Student: A tryptophan sits among the loops of this site. What does a binder need around it? The target is a WD-repeat protein from Macrostomum lignano, possibly just one domain.

Target sequence: IQENNSEFLIAARQLRSAAFSPDGNLLALGAEDGSVFVFSVEENGLMYRRYREGAVKGHSAPVLCLDWATDCAVLRTQSADLVTKLWSVSSLAQVSQEDASDIRFATETCYLSFNHVAAWQPYVGTDRGLVCAARSNTADKLCVGDDNGHLTLYRFPPHPELAQGISAPAHVRALHSVAFTFDDSAVISSGRGGPLIMQWSLIDSGFK

Starting nanobody, numbered sequentially along the chain: EVQLVESGGGLVQAGGSLRLSCVASGITSSVLFAAWYRQPPGNERDWVATIVPRGTFYADSVKGRFTVSRDNAKNTLYLQMNSLEPEDTATYYCWDLRNQIWGQGTLVTVSS

Backbone model:
């Protein structure tokens, strides 16, 4: 019995994360074993082919989140080993943080990164933690969701010493996902254990 | 000023156990985002285990044998290593994300 090559790769590795490039031409996948796969998106999403080598030996731990640069030239990956790496899409080779300091990312989902450490401060000494994150399109706000159903809004990047978040109870159970609307006027959230999707308008004092 | 100091390494026979400690000195309350790495002689530094507020992660090569834990009151990270094998021989380092610092390492040698 033979499996096709694409199905075999997916079946052999548990996937943890996925993200389309901002232009829609590429799809990145992060796996439990630390591999990063990149596919070309063709026929308006009807066909997927391996991009170049098709995979990158990215991390030694599960790849938890992926962010694309706005120009689609760089992919940021973060894994459970607490390492964030940058990859040139044209070569699929690692790029240093110094060489890429001017890169603007379309999303900010890598919540175990240095830039998010201040958002974790309320959970020090507890058994609670963040499960999702999103950054506003204007890049001035960060919204995070925790495993107790709360949303917290911060200025982006949150300051390590002065980070003050505005929290709201959004769901009864853990958050599943969070995203800003296209105009940054609101945040959309979903919770685990139910089909409920909530929209939260942003005001100067937090959510409503 | 903030430093990580590993200890507990040494020589042990295969099948044995060791417990490594990583003590954060200085003023830090964020040892919550920490990982153990190891560097076998002549090789690259490999990830071993991670502890964050809500979970632990382990490399496949150590699952079931190693356990990471912490004592927040002592600002100490532990790595309990059981059923040690010669391939576990390495210098073990701890890494703290918030301060972005490594410890100096502690050598573990597992003899057959």

Tutor: Each round compares a variant with the incumbent, the best design so far. All structures and binding verdicts are predictions from a modelled interface, not measurements.

Student: Round 1 is T50I. The binder's Thr50, in CDR2, hydrogen-bonds to the target's Ala80 backbone and packs against Ala80 and Leu82. Does this reduce affinity?

Tutor: Yes, predicted affinity falls sharply, and no reliable pose emerges. Isoleucine lacks a hydroxyl, so losing that hydrogen bond is the likely cause.

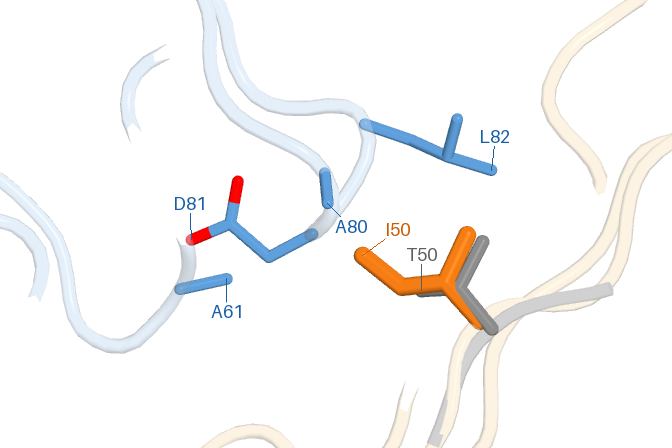
T50I near Ala80, Asp81 and Leu82, with the old side chain gray, the new one orange and target residues blue. The close-ups each come from a single predicted structure, whose polar contacts are dashed; the text goes by what most predictions agree on, which may be fewer bonds.

Student: Round 2 combines F33Y, P53D and L97M. Phe33 in CDR1 rests on the target's Leu112 and Trp120, Pro53 in CDR2 on Trp120, and Leu97 in CDR3 grazes Leu82, Leu112 and Ser113. Does the binder hold on differently?

Tutor: Yes, it is predicted to lose hold, and its placement is uncertain. Added polarity beside Trp120 may hurt, but no substitution can be singled out.

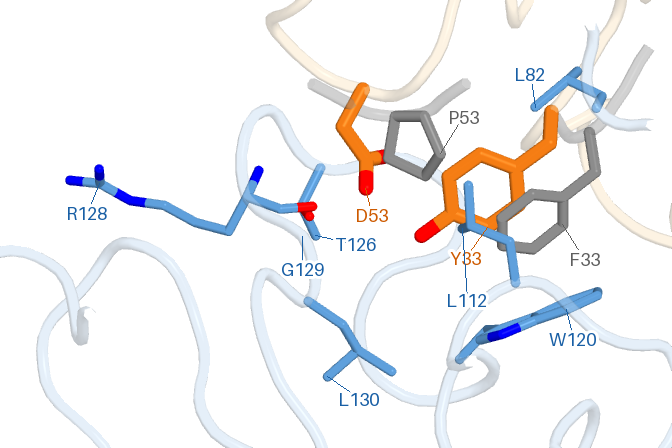
F33Y and P53D near the target's Leu112, Trp120 and Arg128.

Student: Round 3 tries L32H, F33L and L97Y. Leu32 in CDR1 lies against the target's Val124, with Phe33 and Leu97 as before. Beneficial, detrimental or neutral?

Tutor: Detrimental, by prediction. With no trustworthy pose, the contacts cannot say why.

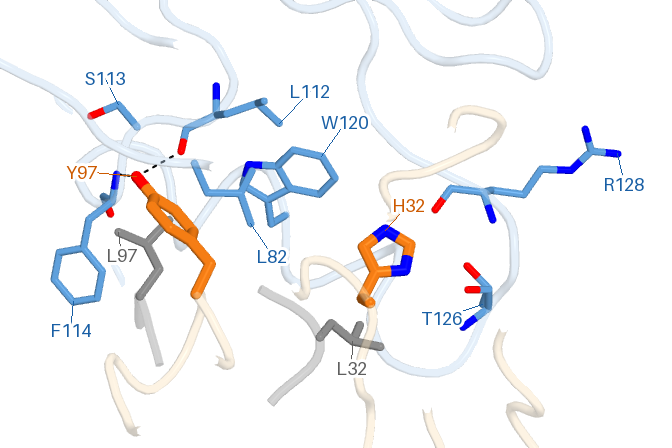
L97Y and L32H near the target's Leu82, Leu112 and Trp120.

Student: Round 4 takes L97Y alone, replacing that light touch on the target's Leu82, Leu112 and Ser113. Does it weaken binding?

Tutor: Yes, in the model it does, again without a settled pose. A rigid ring may fit poorly between those leucines, which could also account for round 3.

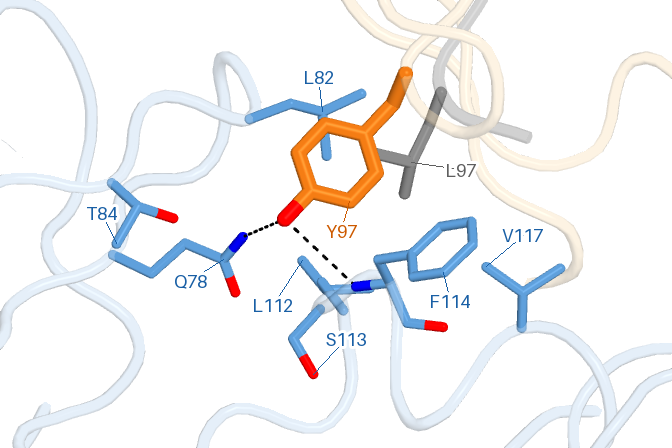
L97Y near the target's Leu82, Leu112 and Ser113.

Student: Round 5 brings F33Y, R54A and F57V. Phe33 meets the target's Leu112 and Trp120, while in CDR2 Arg54 brushes Asp147 and Phe57 covers Ala80. Should we expect improvement?

Tutor: No, expect a steep decline, with no dependable docking. Valine offers much less surface than phenylalanine, though any of the three could be responsible.

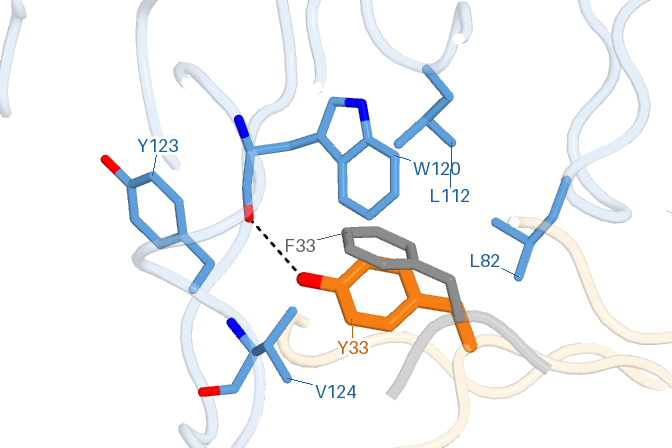
F33Y near the target's Leu112, Trp120 and Val124.

Student: Round 6 is R54N, changing only the arginine that skims the target's Asp147. Which way would binding move?

Tutor: Upward, most likely, and this becomes the incumbent. Asn54 only grazes the target's Val131, so contacts hardly explain the gain. Perhaps a short, neutral side chain is easier to accommodate.

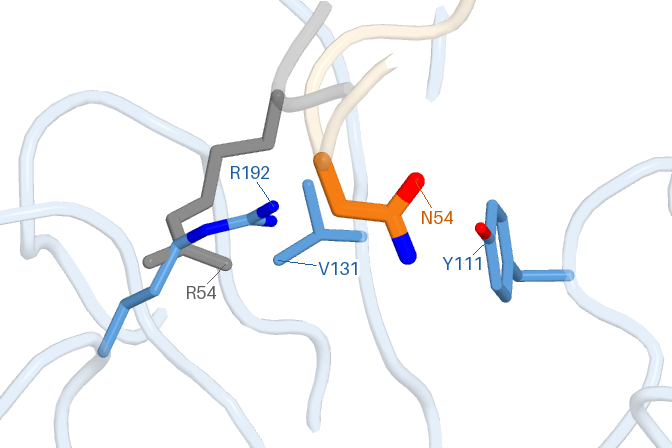
R54N near the target's Tyr111, Val131 and Arg192.

Student: Round 7 is A35K. Ala35 in CDR1 just reaches the target's Asp81 and Leu82. Does it lower affinity?

Tutor: Yes, computed affinity decreases. Lys35 hydrogen-bonds to the Asp81 backbone, but the binder's framework pays: Tyr37 loses its own bond to that backbone, and Trp47 leaves the target's Ser60. The longer side chain seems to displace useful contacts.

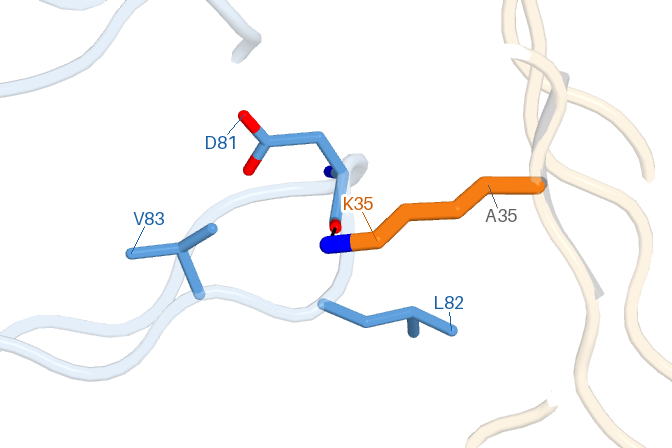
A35K near the target's Asp81, Leu82 and Val83.

Student: Round 8 is P53L. In this incumbent, Pro53 has no consistent target contact. Any difference in hold?

Tutor: Yes, the modelled hold is far poorer, and the pose is unresolved. Lost contacts cannot explain that. Proline may shape CDR2, or leucine may need too much room.

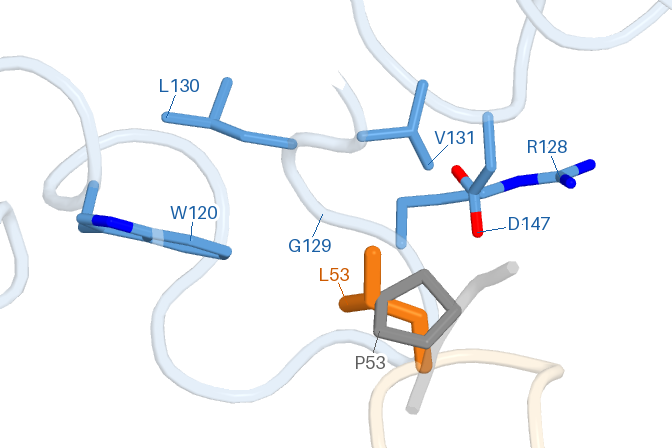
P53L near the target's Trp120, Gly129 and Asp147.

Student: Round 9 is S29I, at a CDR1 serine with no lasting target contact. Which label fits?

Tutor: Neutral, as predicted binding is about the same. Ile29 also stays clear of the target, and it is not kept.

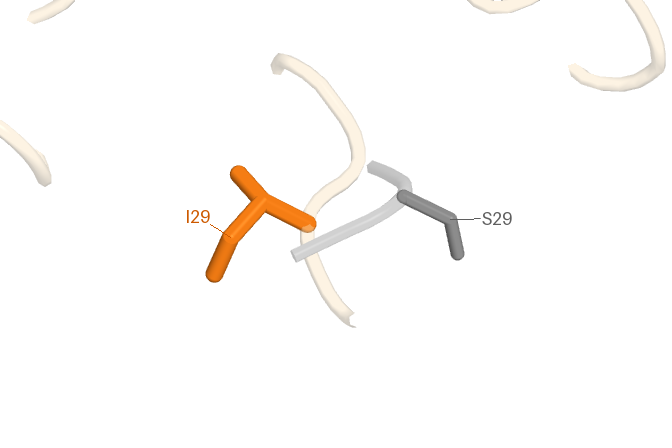
S29I, with no target residue close enough to draw.

Student: Round 10 is F57K. Phe57 now sits against the target's Leu64 and Ala80. Is binding weakened?

Tutor: Yes, greatly, in the prediction, and no convincing pose remains. Lysine probably covers this nonpolar patch poorly, and its charge may clash with the target's nearby Arg16.

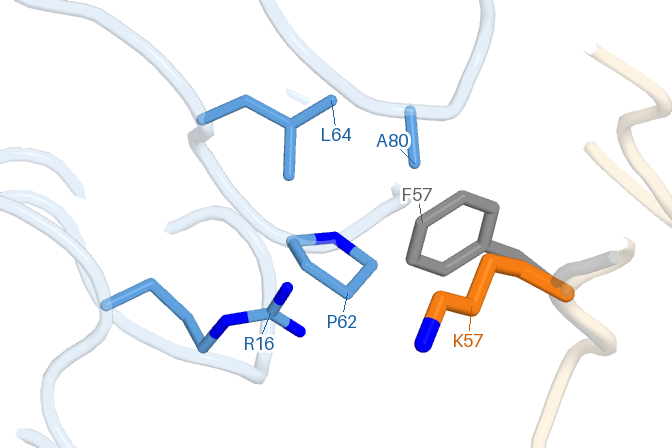
F57K near the target's Arg16, Pro62, Leu64 and Ala80.

Student: Round 11 is S30N, at another CDR1 serine that keeps no hold on the target. Should the binder improve?

Tutor: No, expect no meaningful change. Asn30 brushes the target's Val124, apparently too lightly to matter, so the incumbent stays.

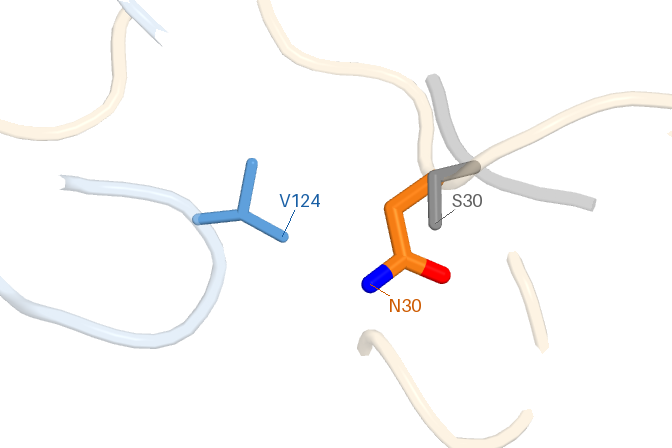
S30N near the target's Val124.

Student: Round 12 is V52I. Val52 in CDR2 makes slight contact with the target's Leu82. Where would binding go?

Tutor: Probably upward, giving a new incumbent. Ile52 lightly touches the target's Leu64, Leu82, Tyr111 and Leu112. The extra carbon plausibly fills a hydrophobic gap while preserving valine's branched shape.

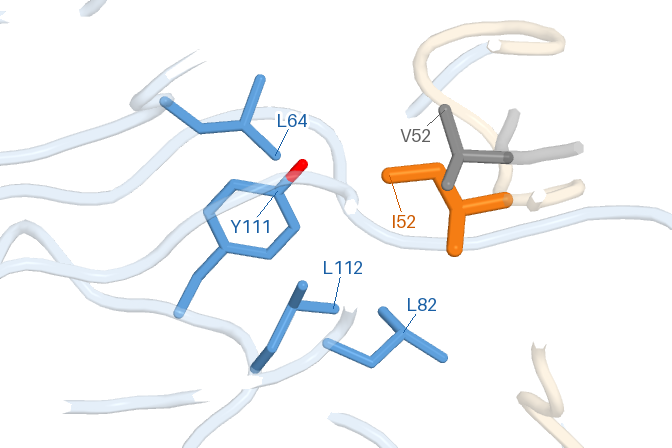
V52I near the target's Leu64, Leu82, Tyr111 and Leu112.

Student: Round 13 combines A35Y, P53W and L97H. Ala35 now packs against the target's Leu82, Pro53 against Trp120, Gly129 and Asp147, and Leu97 against Leu82 and Leu112. Does affinity drop?

Tutor: Yes, predicted affinity drops a long way, leaving no credible pose. Three bulkier side chains may overcrowd the interface, though their effects cannot be separated.

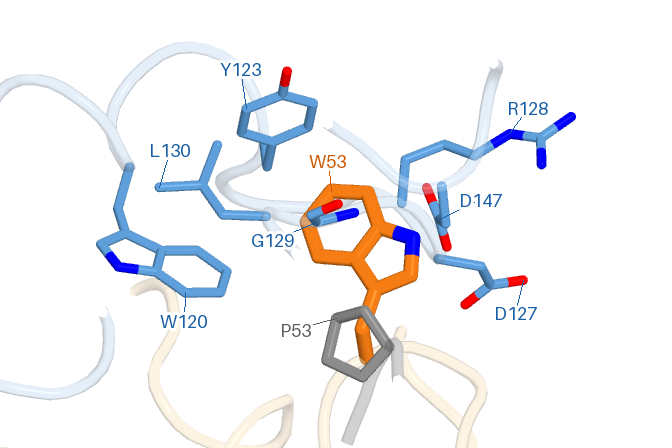
P53W near the target's Trp120, Gly129 and Asp147.

Student: Round 14 tries P53T, W95H and L97W. Pro53 and Leu97 sit as just described, and Trp95 in CDR3 both packs on the target's Leu82 and hydrogen-bonds to its backbone. Does the grip change?

Tutor: Yes, it is predicted to loosen. Thr53 bonds to the target's Arg128 backbone and Trp97 meets Leu82 and Ser113, but His95 has no stable contact. Packing shifts elsewhere too, with the binder's Thr50 no longer resting on Ala80. Losing Trp95 may matter, but it is not tested alone.

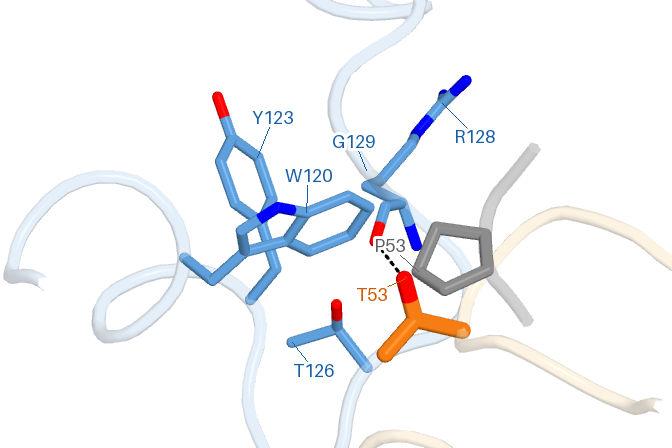
P53T near the target's Trp120, Arg128 and Gly129.

Student: Round 15 is F57D. Phe57 currently spans the target's Arg16, Pro62, Leu64 and Ala80. How would you label it?

Tutor: Detrimental, in the model. Asp57 merely skims Pro62 and Ala80. The binder's Asn54 gains a hydrogen bond to Asp147, but Trp95 stops packing on Leu82. Since both charges fare badly at 57, broad nonpolar coverage is probably what counts.

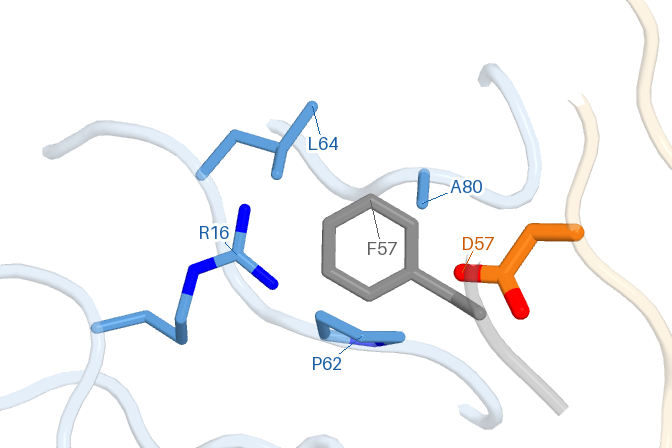
F57D near the target's Arg16, Pro62, Leu64 and Ala80.

Student: Round 16 is L97E, at the leucine lying against the target's Leu82 and Leu112. Does that weaken binding?

Tutor: Yes, computed binding is weaker. Glu97 keeps Leu82 and hydrogen-bonds to the target's Asn115, but gives up Leu112. The binder's Phe33, Ile52 and Asn54 gain contacts, while Trp47 loses Ser60. As with tyrosine, the replacement seems to suit this greasy spot less well than leucine.

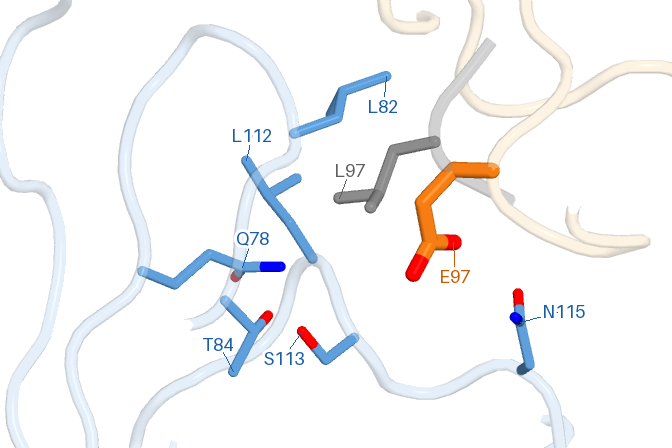
L97E near the target's Leu82, Leu112 and Asn115.

Student: Round 17 brings F33K, F57W and R98D. Phe33 and CDR3's Arg98 both lean on the target's Trp120, and Phe57 covers Arg16, Pro62, Leu64 and Ala80. Should we expect a better binder?

Tutor: Yes, improvement is expected, and all three are kept. Lys33 packs on the target's Leu112 and Trp120 and hydrogen-bonds to the backbones of Leu112 and Phe114. Its carbon chain presumably supplies the packing while its amine reaches the carbonyls. Trp57 covers Pro62, Leu64 and Ala80, and Asp98 meets His116. The binder's Leu32 adds His116 and Trp120, and Ile52 settles against Leu112. The credit belongs to the set.

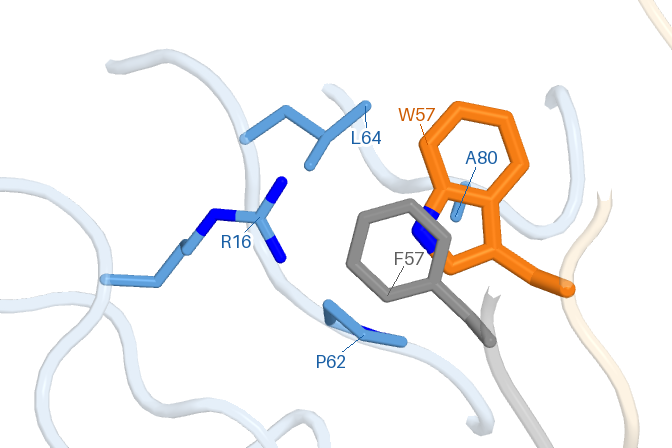
F57W near the target's Arg16, Pro62, Leu64 and Ala80.

Student: Which design comes out best overall?

Tutor: That one, carrying F33K, V52I, R54N, F57W and R98D. It is predicted to bind far better than the start, with a confidently modelled interface.

Final sequence: EVQLVESGGGLVQAGGSLRLSCVASGITSSVLKAAWYRQPPGNERDWVATIIPNGTWYADSVKGRFTVSRDNAKNTLYLQMNSLEPEDTATYYCWDLDNQIWGQGTLVTVSS

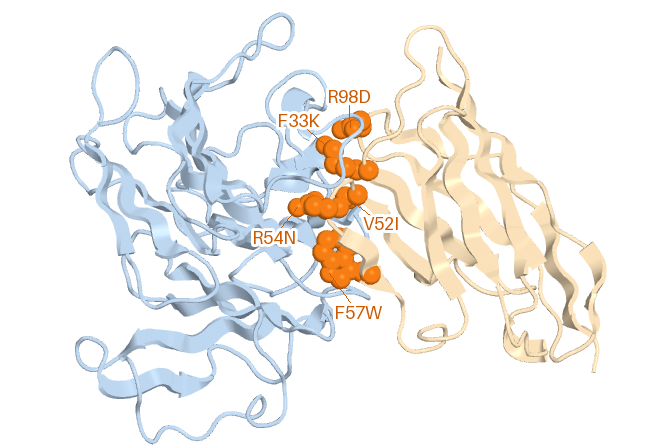
The final complex, with the target pale blue, the binder pale orange and side chains that differ from the start as orange spheres.

Student: So what does this target want?

Tutor: The predictions favor nonpolar packing edged with hydrogen bonds to the target's backbone. Around its Leu82 and Leu112, they favor a small Ala35, aliphatic Ile52 and Leu97, and Trp95. Its Trp120 is met by the binder's Leu32, Pro53 and Lys33, and its Pro62, Leu64 and Ala80 suit a large aromatic at 57.

For polar anchors, they favor Thr50 bonding to the target's Ala80 and Tyr37 to Asp81, with Trp47 packed alongside. In the final model, Asn54 also bonds to the backbones of the target's Gly129 and Leu130. Lys33, Trp57 and Asp98 are supported only together, and binder positions 29 and 30 seem to matter little.

The predictions argue against removing the hydroxyl at 50, enlarging 35, replacing Pro53 or Leu97, and putting a charge at 57. A new hydrogen bond does not appear to pay when existing contacts are lost to make it.